# Reading the interface between a nanobody and a MerR family regulator

The nanobody covers a mostly helical surface on a MerR family transcriptional regulator from Commensalibacter, where hydrophobic side chains lie among acidic and basic ones. All structures here are predicted, and each effect comes from a computed rating of the modelled interface, not from experiment.

Target sequence: MMTFEMFCLNLPEVTSAEIKIWIENQWLRPQEKDGNYLFQEIDEARVHLIIELRDDLGITEDAMSVVLNLLDQLYTTRRQMKYLCEVIATDHYPDTQQKLRHMMTQQVIVDL

Starting nanobody: QWQLVESGGGLVQAGGSLRLSCTASGRSIILDAMGWYRQTAGNEREWVAYIYLAGRTSYADSVKGRFTISRDNAKNTVYLQMNSLKPEDTAVYYCAALAAEGFYGDGGDLVDSWGQGTPVTVSS

The two are predicted to dock like this:
């Protein structure tokens, strides 16, 4: 866990002002405790993603929120599917497992 | 049923080189940041290197200049080239797929998926 100042020192490619704007835009969402931000490894990975989208892939500031939101929805869906598969794998209800396999082989889109 | 499978580990003498591979099956890695971690007995997994979507890389200080991470999205594979190996590099090496955003609301970890690990032993 890092404070805001330590986080910015570890990321010389971005300014503290940029980090504050990204938090305001909800592109970066650190934990908040007692009125202070606490940063984790996931927040550092998120900063590198935003830099890559902006600088290497040419995603404009106007499009950034849309792209990040789409990626968030994709990862949320992936995580929910992983969670369901784990529950089904440890579950003693074989009818549910068979129904899920049937839906997946027919390429049914899971609405999440 | 997505899986990460590491290969290329083994025994090597100090000063030698190894190339680790991590091949994914079940989905493309093109939207994933990928990484390598390592673990010695009785310790937590230690970060080694990341490679991000467009090829930017980041390294732990202990391996900078000696290790190179790369990706080949067409082969669905990530590599770790390890040069100038030291006995301290002895560990089980794990491939990892990172959650690009992290799961801020539900307590998700940075790493979405792990490989099974490939052991590397560097003899003196």
């Amino acid at each position: 866990m890092m404070t805001f100042e330590m986080f910015c020192l570890n990321l010389p490619e971005v300014t503290s002002a940029e980090i504050k704007i990204w938090i305001e835009n909800q592109w970066l969402r650190p934990q908040e405790k007692d009125g202070n931000y606490l940063f984790q490894e996931i927040d550092e990975a998120r900063v590198h993603l935003i830099i890559e989208l902006r600088d290497d892939l040419g995603i404009t500031e106007d499009a950034m929120s849309v792209v990040l939101n789409l990626l968030d929805q994709l990862y949320t869906t992936r995580r929910q599917m992983k969670y369901l598969c784990e529950v089904i794998a440890t579950d003693h209800y074989p009818d549910t497992q068979q129904k899920l396999r049937h839906m997946m082989t027919q390429q049914v889109i899971v609405d999440l | 049923q997505w899986q990460l499978v590491e290969s290329g580990g083994g025994l090597v003498q100090a000063g030698g080189s190894l190339r680790l591979s991590c091949t994914a099956s079940g989905r493309s890695i093109i939207l994933d940041a990928m990484g390598w971690y390592r673990q010695t007995a009785g310790n937590e997994r230690e970060w080694v290197a990341y490679i991000y979507l467009a090829g930017r890389t980041s390294y732990a200080d202990s391996v900078k200049g000696r290790f190179t991470i790369s990706r080949d999205n067409a082969k669905n594979t990530v590599y770790l080239q390890m040069n100038s190996l030291k006995p301290e590099d002895t560990a089980v090496y794990y491939c990892a797929a990172l959650a690009a955003e992290g799961f801020y609301g539900d307590g998700g970890d940075l790493v979405d998926s792990w490989g099974q690990g490939t052991p590397v032993t560097v003899s003196s």

Numbering is sequential along each chain, not an antibody scheme. Each mutant is made from, and compared with, the best design so far.

## R27S, Y50W, L110S

What happens when all three binding loops change at once? Predicted binding is about unchanged. The serines give up packing on target R78, E41 and I42, and W50 finds no steady partner. The pose shifts and binder L98 reaches target I42 and A45, perhaps compensating.

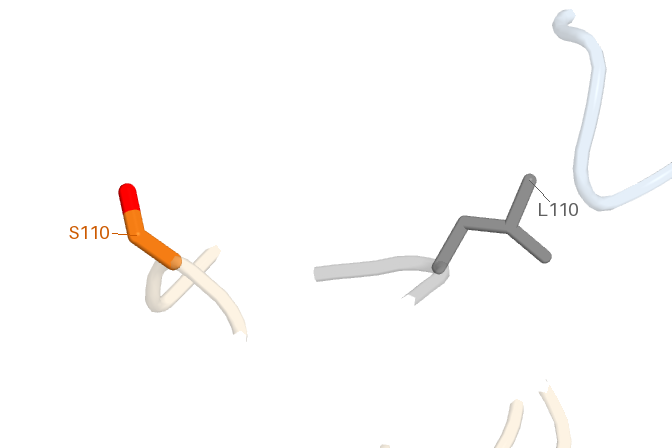
L110S, with the old binder laid onto the new pose; close-ups show old side chains gray, new ones orange and target residues blue, though none is near enough here. The close-ups each come from a single predicted structure, whose polar contacts are dashed; only those that persist from model to model count as bonds in the text.

## R27E, E101W, G107Y

Does a charge reversal plus two aromatics matter? Predicted affinity holds level, so the starting design stays. Binder E27 replaces a like-charge encounter with a salt bridge to target R78, and W101 meets target A45. Attractive-looking contacts need not add up to a gain.

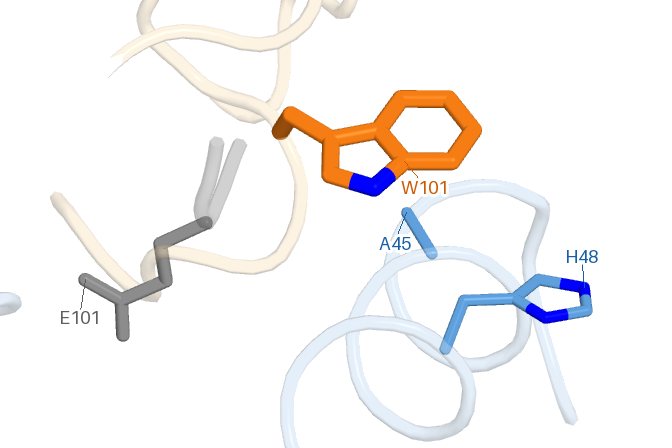
E101W near target A45 and H48, with the old binder laid onto the new pose.

## S58Y

What does a larger side chain do at this CDR2 position? Predicted affinity rises, and S58Y is carried forward. Serine has no lasting contact, whereas tyrosine lies against target H48 and hydrogen-bonds to it. The ring's longer reach probably helps.

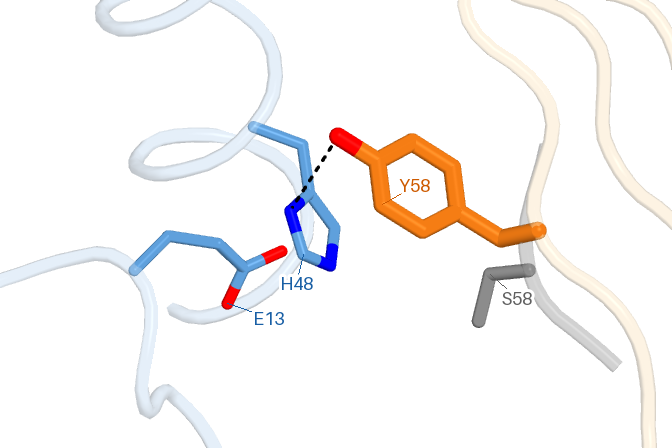
S58Y with target E13 and H48.

## Y50L, E101Y, G107D

How does removing one tyrosine, adding another and introducing an aspartate turn out? The predicted effect is neutral. Binder Y101 rests on target A45 and D107 makes a backbone hydrogen bond with target R79, but Y58 loses its hydrogen bond to target H48. Gains and losses may cancel.

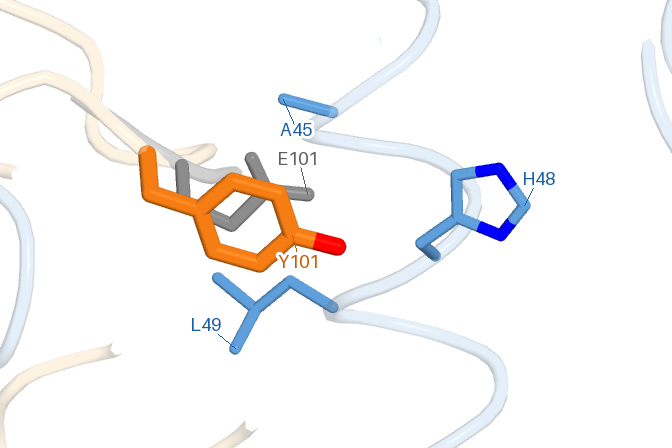
E101Y beside target A45, H48 and L49.

## F103M

Can methionine stand in for this CDR3 phenylalanine? Predicted binding is reduced. The ring sits against target Y75, and a flexible chain may replace it poorly. The mutant cannot be placed reliably, so that explanation is tentative.

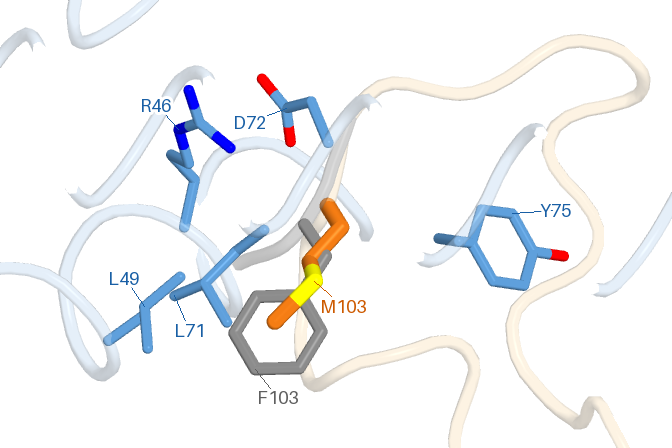
F103M with target R46, L49, L71, D72 and Y75.

## Y58N, E101F, G102D

What if CDR2 gives up a ring while CDR3 gains one and shifts its acid? Predicted affinity stays about the same. Binder N58 keeps the hydrogen bond to target H48 but not the packing. Possible compensation comes from F101 against target L49 and Y75, and from D102 pairing with target R79.

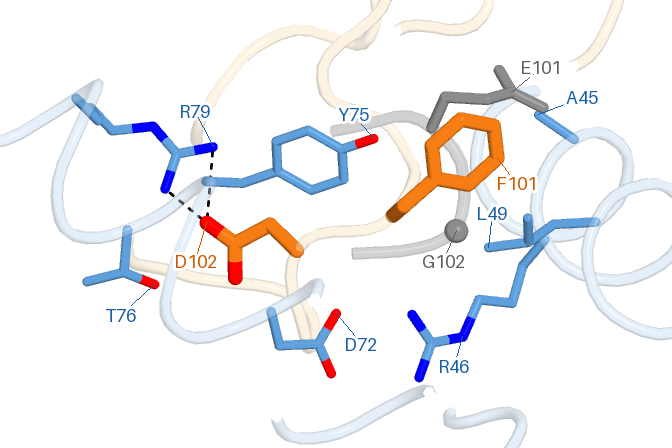
E101F and G102D near target L49, Y75 and R79, with the old binder laid onto the new pose.

## A99N, E101Y, D109K

Does a less acidic CDR3 make a difference? The calculation shows no clear preference. Binder Y101 reaches target L49 and L71, while N99 and K109 only graze the surface. Meanwhile, binder R56 loses its salt bridge to target D55.

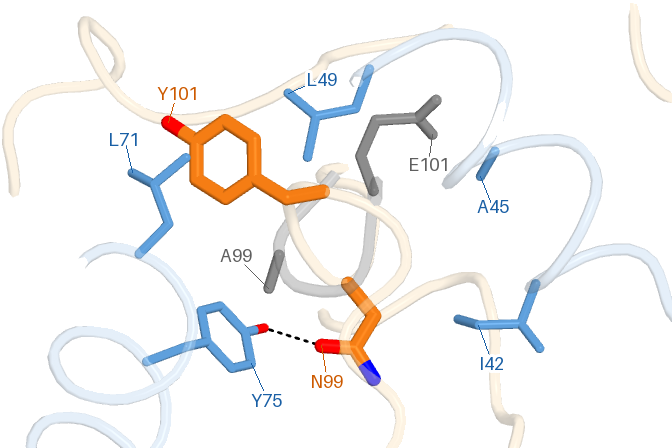
E101Y and A99N with target I42, L49, L71 and Y75.

## L53N, A54Y, D106Q

How do two neighboring CDR2 mutations fare alongside one in CDR3? Predicted affinity falls. Binder positions 53 and 54 keep their backbone hydrogen bonds to target E52, and position 106 remains peripheral. Binder Y52 loses contact with target L49, but the contacts single out no cause.

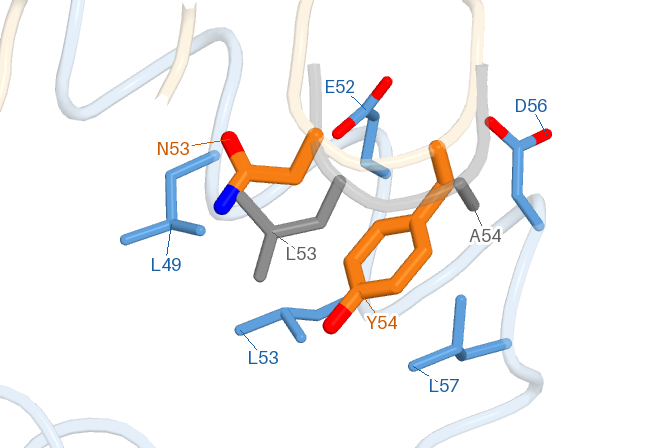
A54Y and L53N beside target L49, E52, D56 and L57.

## A100F

What follows when a CDR3 alanine becomes phenylalanine? The mutant is favored by the calculation and becomes the best design so far. Alanine only brushes target I42. Phenylalanine nestles among target A45, R46, L49 and Y75, with a backbone hydrogen bond to R46, probably burying an underused hydrophobic patch.

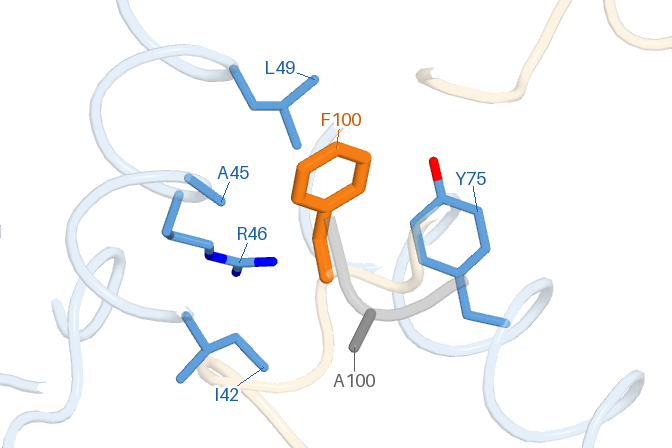
A100F among target I42, A45, R46, L49 and Y75.

## Y58N, F100V, E101F

Can the phenylalanine move one place along while position 58 shrinks? The predicted effect is negative. Binder F101 covers target L49, L71 and Y75, but V100 packs only against target A45, and N58 hardly reaches target H48. Either loss could contribute.

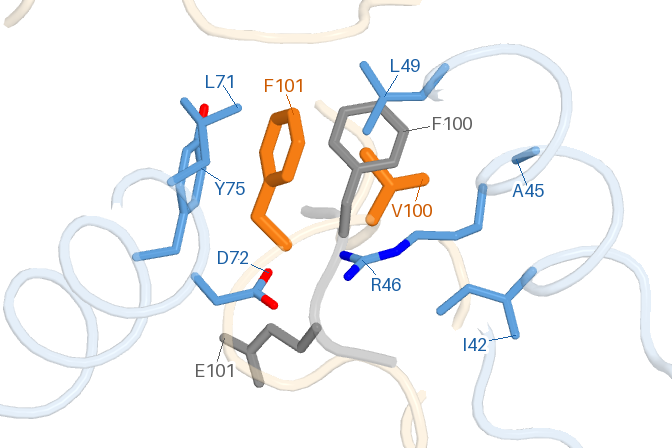
E101F and F100V with target A45, L49, L71 and Y75.

## L53K

What does a lysine do opposite the target's acidic E52? Predicted affinity falls sharply. The salt bridge forms, but binder G55 loses its backbone hydrogen bond to target E52, and binder R56 its pairing with target E13. The new charge may unsettle a loop whose fit matters more than the added ion pair.

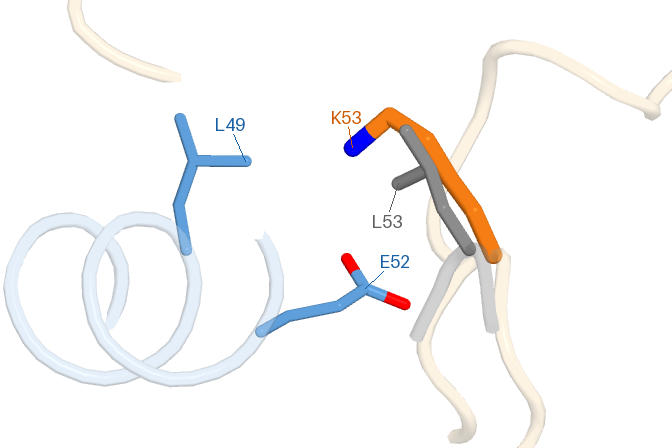
L53K beside target L49 and E52.

## F100E

Would glutamate suit a position near target R46? It is strongly disfavored by the calculation, and no dependable binding arrangement emerges. The phenylalanine also touches target A45, L49 and Y75, so placing a charge in these largely nonpolar surroundings is a likely cost.

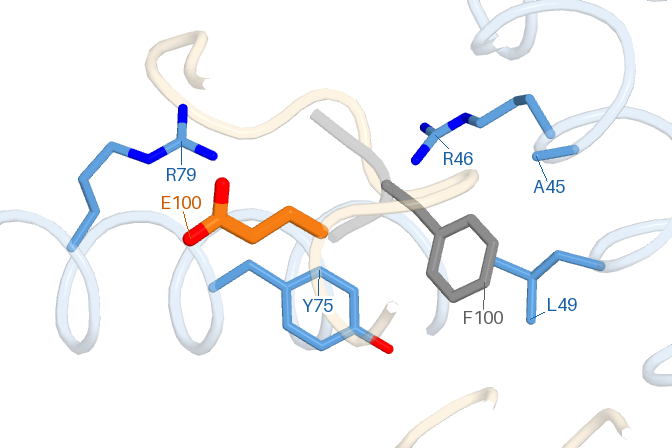
F100E laid onto the earlier design's pose, with target A45, R46, L49, Y75 and R79.

## Y52D, F103Q, G108W

What if two aromatics turn polar and a glycine becomes tryptophan? Predicted binding is greatly reduced, and the mutant's placement is uncertain. The mutations remove the Y52 ring from target A45, H48 and L49, and the F103 ring from target R46. Lost packing is plausible, though the added bulk could also matter.

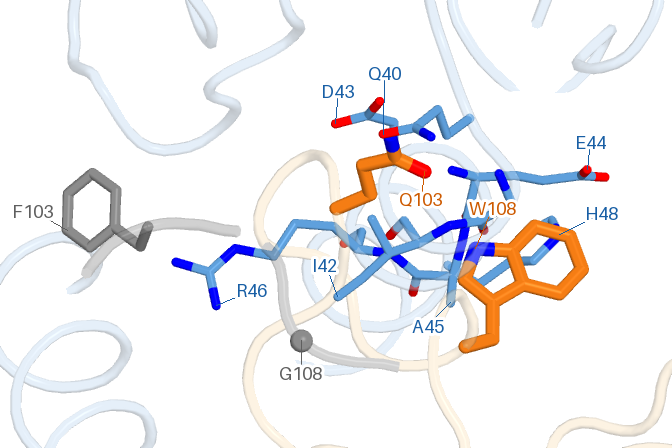
F103Q and G108W laid onto the earlier design's pose, near target Q40, I42, D43 and R46.

## A99N

What does this asparagine do alone? Predicted binding is essentially unchanged, and the mutation is not kept. Like alanine, it makes only glancing contact with target I42.

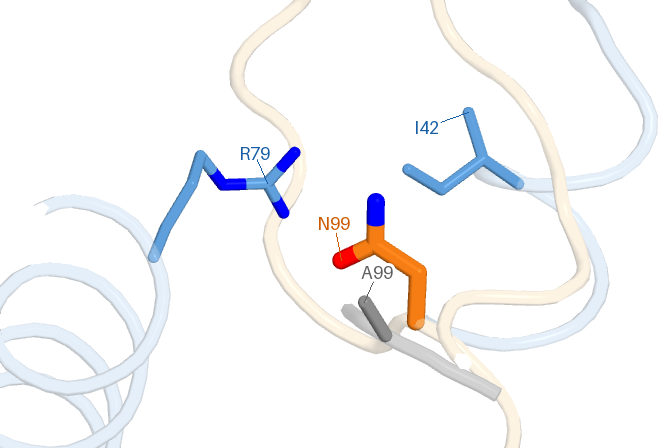
A99N with target I42 and R79.

## D32G, F100P, G102D

How does the interface respond to glycine and proline changes in its loops? Predicted affinity is far lower. Binder G32 cannot keep the salt bridge to target R78, and P100 retains packing only with target L49. Proline, which has no backbone NH, also loses the hydrogen bond to target R46. A new pairing of D102 with target R79 is apparently not enough.

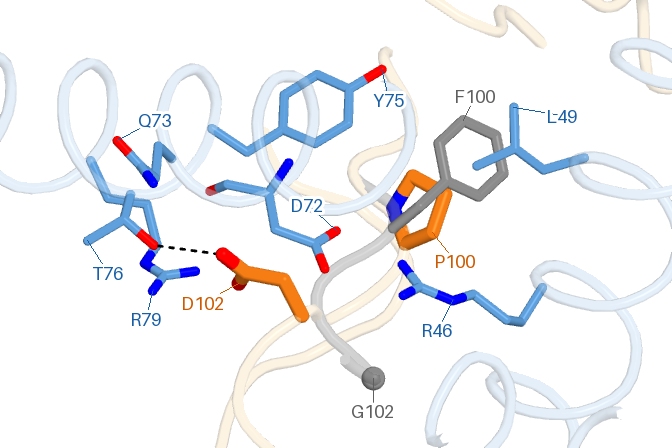
F100P and G102D near target R46, L49, Y75 and R79.

## L31F, A99N, D109K

What if A99N and D109K accompany a larger CDR1 residue? Predicted binding is improved, and all three mutations are carried forward. Binder F31 adds target L71 to the leucine's contact with target L74, N99 settles against target I42, and K109 stays marginal. Since A99N alone is neutral, the gain probably involves the other mutations or their combination.

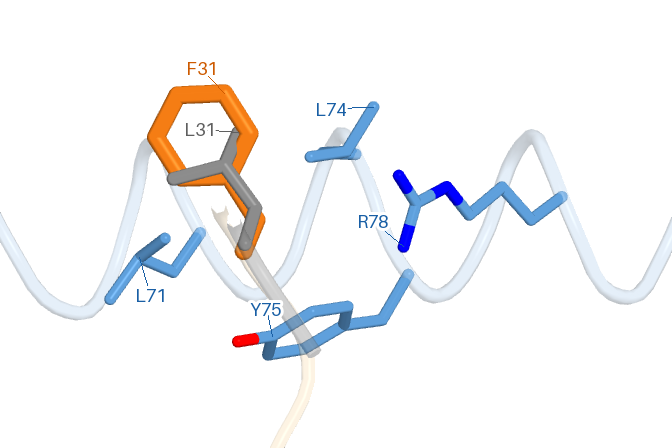
L31F with target L71, L74, Y75 and R78.

## F31L, F100V, G105Y

What comes of trimming two phenylalanines and adding a tyrosine? Predicted affinity is higher, and the mutations are kept. Binder L31 holds on to target L71 and L74, and V100 preserves packing with target A45, L49 and Y75. Binder Y105 adds contact with target R79, while G102 gains a backbone hydrogen bond to target D72. The smaller residues appear sufficient here, though no single mutation can take the credit.

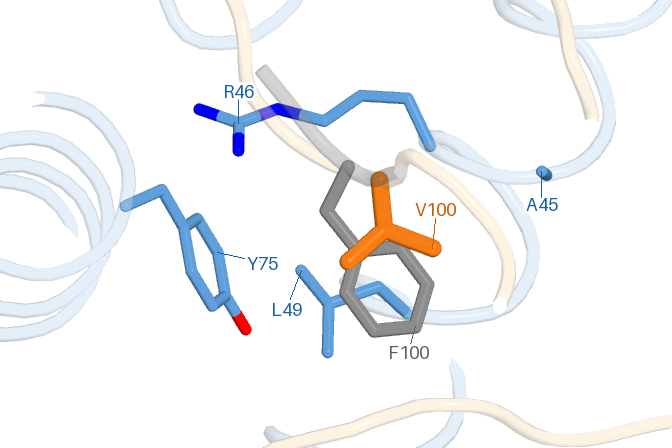
F100V among target A45, R46, L49 and Y75.

## What this target wants from a binder

The best design overall carries S58Y, A99N, A100V, G105Y and D109K. Its interface is modelled with confidence, and its predicted affinity is far higher than the starting nanobody's.

Final nanobody: QWQLVESGGGLVQAGGSLRLSCTASGRSIILDAMGWYRQTAGNEREWVAYIYLAGRTYYADSVKGRFTISRDNAKNTVYLQMNSLKPEDTAVYYCAALNVEGFYYDGGKLVDSWGQGTPVTVSS

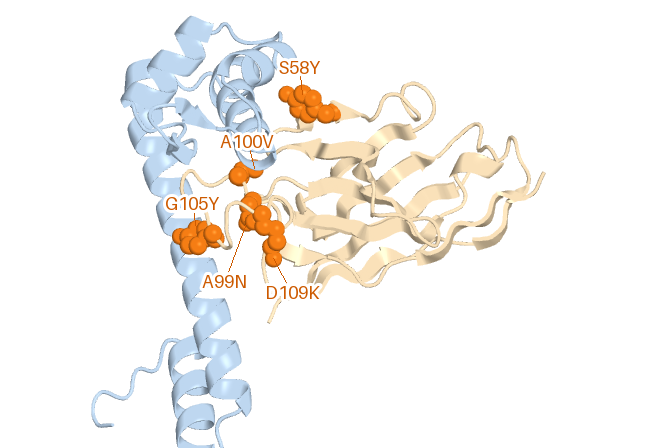
The whole final complex, with the target pale blue, the binder pale orange and side chains that differ from the start as orange spheres.

The predictions favor a hydrophobic side chain at binder position 100, against target A45, L49 and Y75, with a backbone able to bond to target R46. Phenylalanine helps by itself, while valine appears in both a favored and a disfavored combination.

In CDR2, they favor tyrosine at 58 against target H48. The favored designs also keep the Y52 ring, the backbone hydrogen bonds from positions 53 to 56 to target E52, and R56 beside the target's acids. In CDR1, they keep a hydrophobic residue at 31 and the salt bridge from D32 to target R78. In CDR3, phenylalanine is preferred to methionine at 103, while N99, Y105 and K109 have support only in combinations.

The predictions argue against glutamate at 100 and lysine at 53, even with opposite charges nearby. Less directly, they warn against proline at 100 and against stripping away Y52 or D32. An added salt bridge or ring is no guarantee of higher predicted affinity, so weigh each new contact against those it displaces.